# Designing a minibinder for a PhnB-like domain-containing protein

Our target was a PhnB-like domain-containing protein.

Target sequence: MSNKLFPCLWFDGKAKEAATFYCSIFKNSKIISENPITVIFELNETKFMALNGGPEYKFSPANSYVITCENQDEIDHYWSKLSEGGKPGKCGWLDDKYGISWQIVPSILGKLMNNPETAPKVMYAFMQMSKFDIQQLEEAAKS

Starting binder: DSEEIMMEIVELIAEVYFKLRKKGFDEEISVIVILALARYGSDDPIDDPEGFEKFKKFIKRIISQ

Every structure and outcome here came from computed models of the complex, with nothing measured experimentally.

## S to W at position 42

We began with S to W at position 42, in the binder's second helix, where serine touched the target's K90 and made a backbone hydrogen bond with it. Predicted binding hardly changed, so we kept the starting design. Tryptophan lay against the target's K90 and M127 but lost the hydrogen bond, perhaps an even trade.

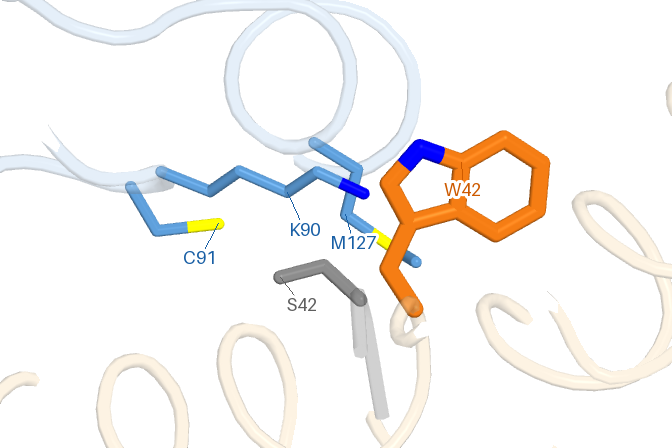
S to W at position 42 near the target's K90, C91 and M127, with the old side chain gray, the new one orange and target residues blue. The close-ups each come from a single predicted structure, whose polar contacts are dashed; the description keeps to bonds found in a majority of the models.

## Y to V at position 17

Next came Y to V at position 17, in the first helix. Tyrosine rested against the target's M113 and hydrogen-bonded to its N114 and the backbone of G110. This substitution was predicted to weaken binding and was dropped. The model could not place the binder reliably, so we can only infer that valine lacked the reach and hydrogen-bonding ability of tyrosine.

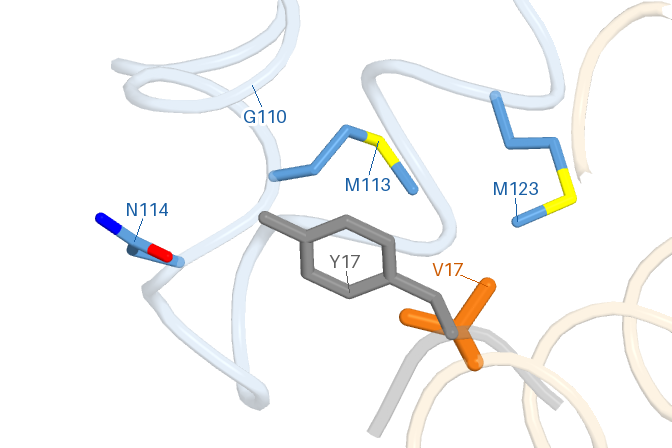
Y to V at position 17, with the target's G110, M113, N114 and M123.

## E to N at position 28

In the second helix, E to N at position 28 replaced a glutamate hydrogen-bonded to the target's T68. No real change in affinity was expected, and glutamate stayed. Asparagine only grazed the target's S107, suggesting that the original bond contributed little.

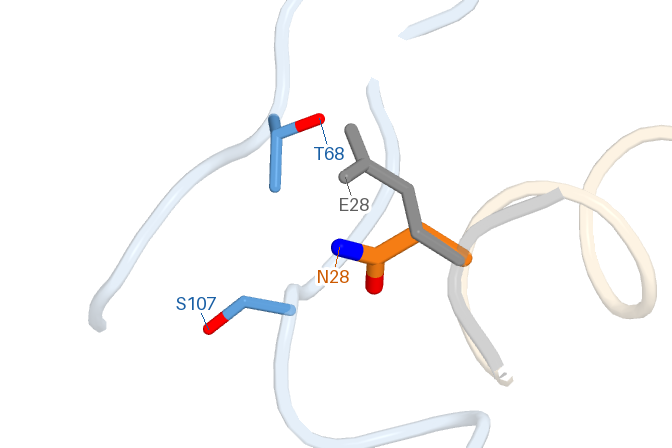
E to N at position 28, with the target's T68 and S107.

## F to Y at position 18 and E to K at position 27

This design combined F to Y at position 18 with E to K at position 27. Phenylalanine lay against the target's N114, P116 and A119, while glutamate touched G110 and hydrogen-bonded to N114. The pair was expected to hurt, and we set it aside.

Tyrosine still met the target's P116 and A119 and added a hydrogen bond to the M113 backbone. Lysine kept the G110 contact but lost the N114 bond. That loss or the charge reversal may have mattered, though neither substitution was tested alone.

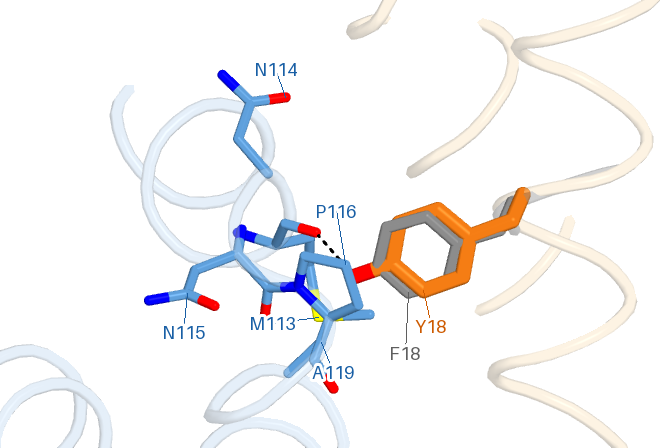
F to Y at position 18, with the target's M113, N114, N115, P116 and A119.

## F to K at position 18 and I to L at position 32

Now take F to K at position 18, the ring beside the target's P116, together with I to L at position 32, where isoleucine met the target's V66. Predicted affinity stayed about level, and neither was retained. Lysine found no lasting partner, and leucine merely brushed the target's V66, Q103 and V105. The binder's Y17 gained contact with the target's M123, possibly compensating.

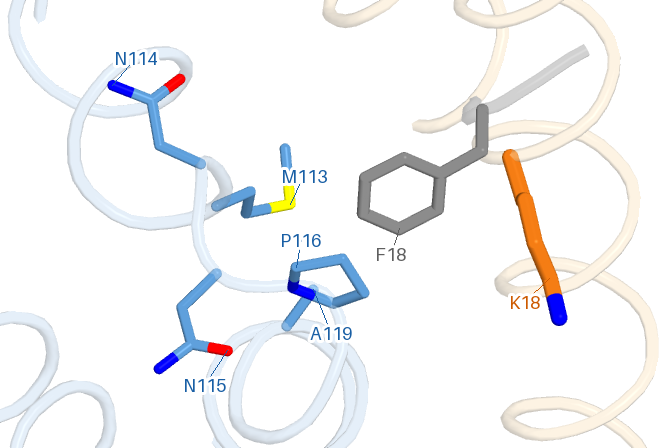
F to K at position 18, with the target's M113, N114, N115, P116 and A119.

## M to I at position 6

With M to I at position 6, we changed a first-helix residue nestled against the target's Y124 and M127. The substitution was expected to enhance affinity, making this the best design so far.

Isoleucine kept both partners. Elsewhere, the binder's I13, Y17 and I34 gained contacts with the target's F126, M123 and M113, respectively, while Y17 lost its bond to the target's G110 and the binder's A38 left M127. The stiffer, branched side chain may have seated the helices better.

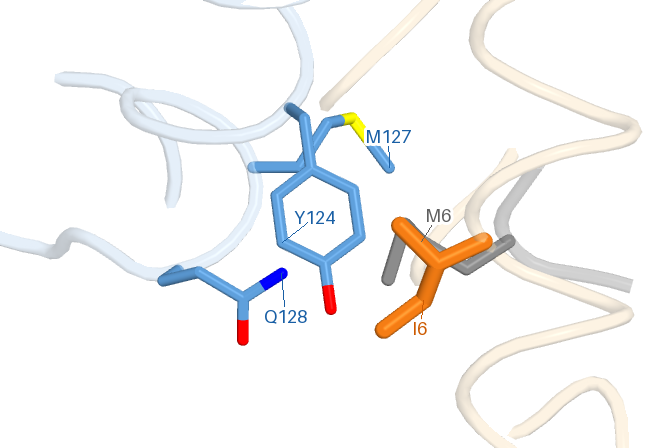
M to I at position 6, with the target's Y124, M127 and Q128.

## Y to W at position 17 and R to K at position 39

On that background came Y to W at position 17 and R to K at position 39. Tyrosine now touched the target's M113 and M123, and arginine, in the second helix, touched its P61 and W93. Together they were predicted to strengthen binding, and both were carried forward.

Tryptophan spanned the target's G110, M113 and M123 and hydrogen-bonded to the M113 backbone, while lysine kept W93. The broad ring with its NH donor is a plausible explanation, but we cannot divide the credit. The gain came despite losses elsewhere, including the bond from the binder's E27 to the target's N114.

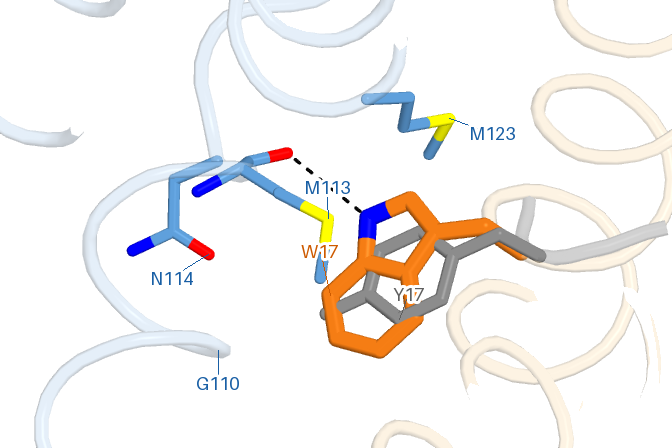
Y to W at position 17, with the target's G110, M113, N114 and M123.

## E to M at position 3

Near the start of the first helix, E to M at position 3 replaced a glutamate that skimmed the target's Y124. The prediction was essentially unchanged, so glutamate remained. Methionine made equally faint contact, probably too peripheral for its hydrophobicity to count.

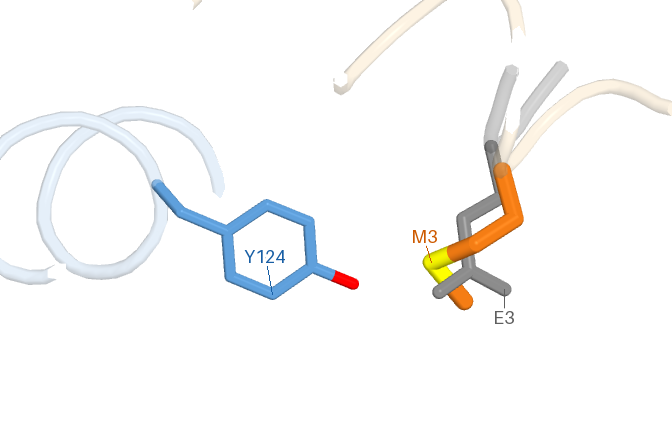
E to M at position 3, with the target's Y124.

## S to M at position 42

We then tried S to M at position 42, where serine still had its contact and backbone hydrogen bond with the target's K90. This was expected to help, and it became the best design so far.

Methionine reached the target's M127 while preserving the backbone bond, a combination tryptophan had missed on the earlier background. Its flexibility may have allowed both. The binder's V10 also gained the target's M127, and the binder's I34 replaced A38 against the target's F126.

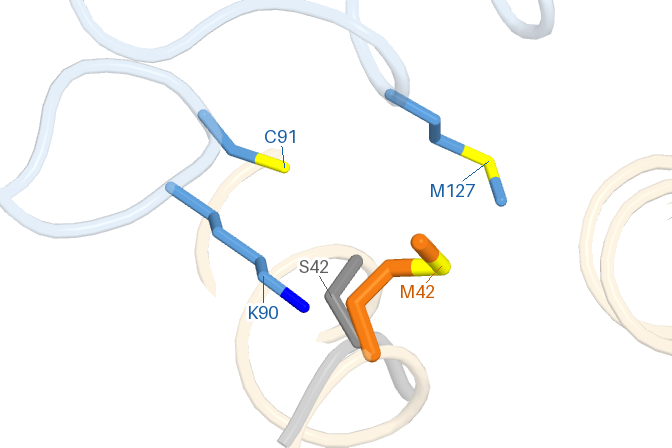
S to M at position 42, with the target's K90, C91 and M127.

## I to A at position 9 and F to H at position 18

Both I to A at position 9 and F to H at position 18 lay in the first helix. Isoleucine touched the target's M127, and phenylalanine its P116 and A119. The design was expected to reduce affinity and went no further.

Alanine scarcely reached the target's M127, and histidine made no consistent contact. Since losing the ring had been tolerated in the lysine design, thinner packing around M127 is a reasonable suspect, though an unproven one.

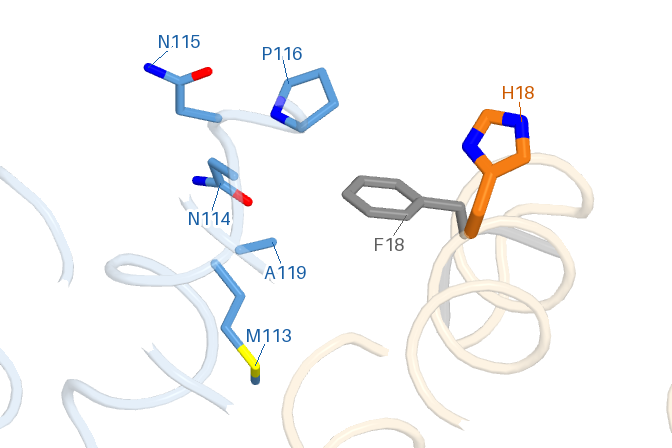
F to H at position 18, with the target's M113, N114, N115, P116 and A119.

## I to T at position 32

What about I to T at position 32, the isoleucine against the target's V66? Binding was predicted to weaken, so isoleucine stayed. Threonine left V66 and just grazed the target's Q103. Leucine had been tolerated in a paired design despite light contact, suggesting that hydrophobic bulk mattered more here than exact shape.

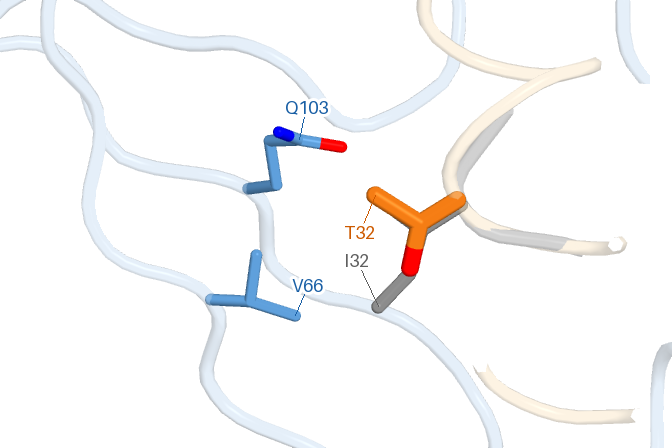
I to T at position 32, with the target's V66 and Q103.

## I to Q at position 34

Further along the second helix, I to Q at position 34 changed a residue resting against the target's F126. It was expected to hurt badly, and we discarded it. Glutamine lay against the target's M113 and M123 instead. Burying a polar amide among methionines, with no hydrogen bond to the target, was probably costly.

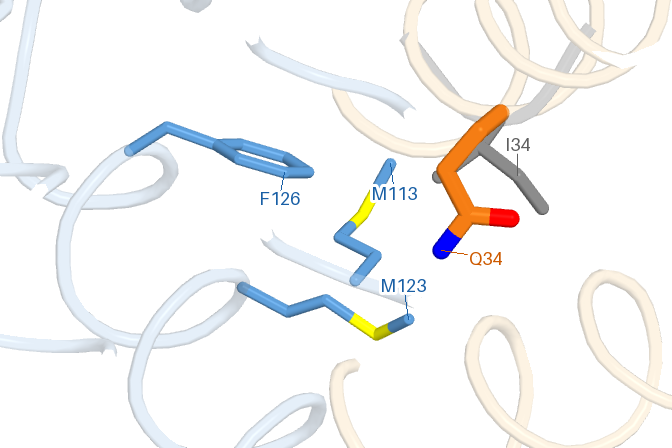
I to Q at position 34, with the target's M113, M123 and F126.

## A to L at position 38

One helical turn on, A to L at position 38 enlarged a side chain touching the target's M127. The expected effect was reduced affinity, so alanine was kept.

Leucine contacted the target's C91, F126 and M127, but the binder's I34, L35 and M42 lost their respective contacts with the target's F126, L109 and M127. The extra bulk seems to have displaced its neighbors, a cost that new hydrogen bonds elsewhere did not repay.

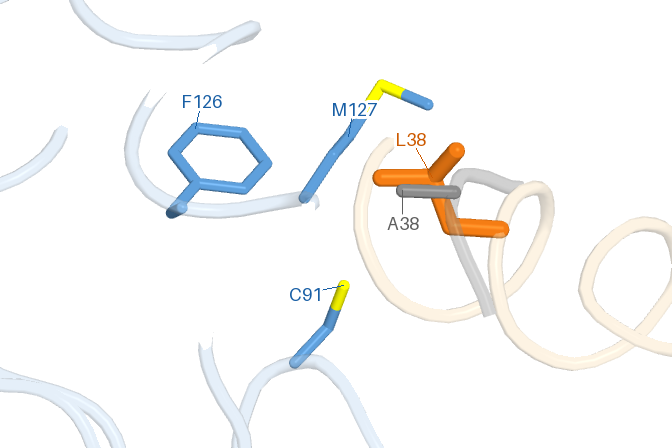
A to L at position 38, with the target's C91, F126 and M127.

## W to M at position 17 and F to L at position 18

Here W to M at position 17 accompanied F to L at position 18. Tryptophan covered the target's G110, M113 and M123 and bonded to the M113 backbone, while phenylalanine met P116 and A119. Binding was predicted to weaken sharply, and both rings were retained.

Methionine still touched the target's M113 and M123 but lost G110 and the hydrogen bond, and leucine hardly reached P116. The binder's R21 formed new backbone bonds to the target, apparently too little compensation. Alongside the valine result, this suggested a need for a large aromatic donor at 17, although leucine may share the blame.

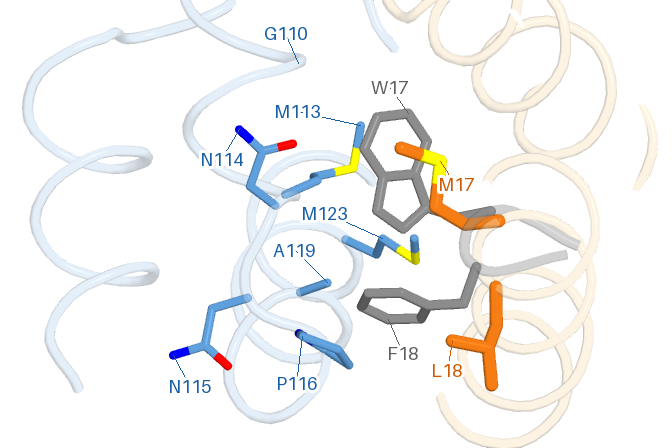
W to M at position 17 and F to L at position 18, with the target's G110, M113, N114, N115, P116, A119 and M123.

## S to R at position 2

At the binder's N-terminal end, S to R at position 2 replaced a serine with no regular target partner. The substitution was predicted to strengthen binding, and this became the best design so far. The contacts do not explain why: arginine merely came near the target's K90, another positive charge.

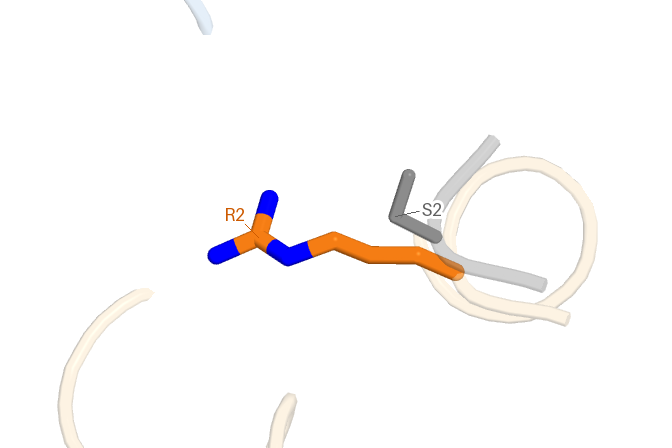
S to R at position 2, with no target residue near enough to be drawn.

## I to H at position 13

In the middle of the first helix, I to H at position 13 replaced an isoleucine seated against the target's M123. A large drop in affinity was expected, and we left it behind. Histidine touched the target's M127 instead, and its flat, polar ring probably suited these hydrophobic surroundings poorly.

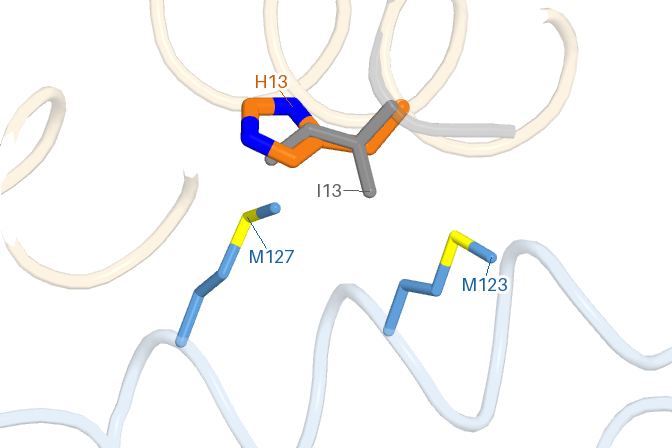
I to H at position 13, with the target's M123 and M127.

## I to L at position 13

We also tried I to L at position 13, again replacing the isoleucine against the target's M123. This was expected neither to help nor to hurt appreciably, so isoleucine remained. Leucine touched the target's M123 and M127 only lightly, suggesting that staying aliphatic mattered more than preserving the precise contact.

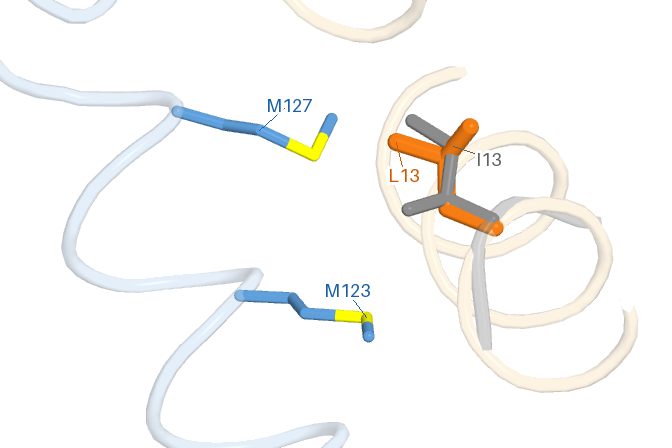
I to L at position 13, with the target's M123 and M127.

## F to V at position 25

In the loop between the first two helices, F to V at position 25 changed a residue with no persistent target contact. Predicted binding was much the same, and phenylalanine stayed. Valine did not engage the target either, which probably explains the indifference.

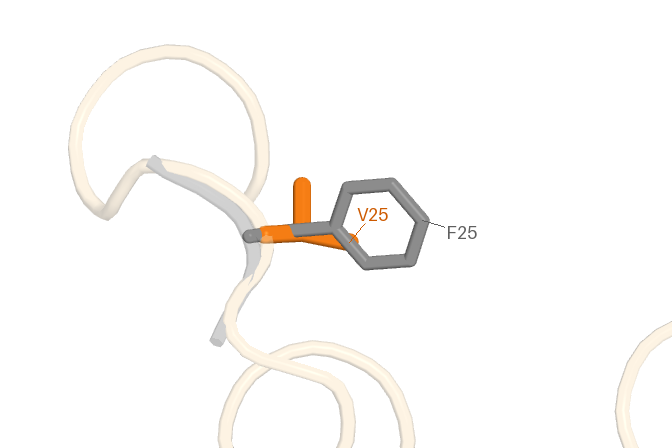
F to V at position 25, with no target residue near enough to be drawn.

## What this target wants from a binder

The best design overall carried S to R at position 2, M to I at position 6, Y to W at position 17, R to K at position 39 and S to M at position 42. It was predicted to bind far more strongly than the starting design, with a confidently modelled interface.

Final binder: DREEIIMEIVELIAEVWFKLRKKGFDEEISVIVILALAKYGMDDPIDDPEGFEKFKKFIKRIISQ

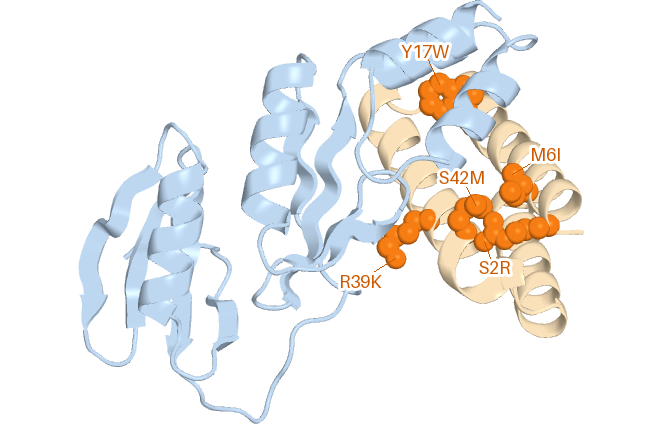
The whole final complex, with the target pale blue, the binder pale orange and side chains that differ from the start as orange spheres.

So what did the predictions favor? Above all, they favored a hydrophobic face across two binder helices. In the first, I6, I9, V10 and I13 covered the target's M123, Y124 and M127. At binder position 17, the preference appeared to be a large aromatic able to hydrogen-bond to the target's backbone near M113. The evidence for the neighboring F18 was less clear, since it never changed alone.

In the second helix, the predictions favored hydrophobic residues at 32 and 34, facing the target's V66 and F126, a small residue at 38, and flexible methionine at 42, reaching the target's M127. The binder's V31 and L35 also lay against hydrophobic target residues but were never varied. Binder positions 3, 25 and 28 tolerated the substitutions tried, and the benefit of arginine at 2 remained unexplained.

The predictions argued against polar side chains at binder positions 13, 32 and 34, against shrinking 17, and against crowding 38.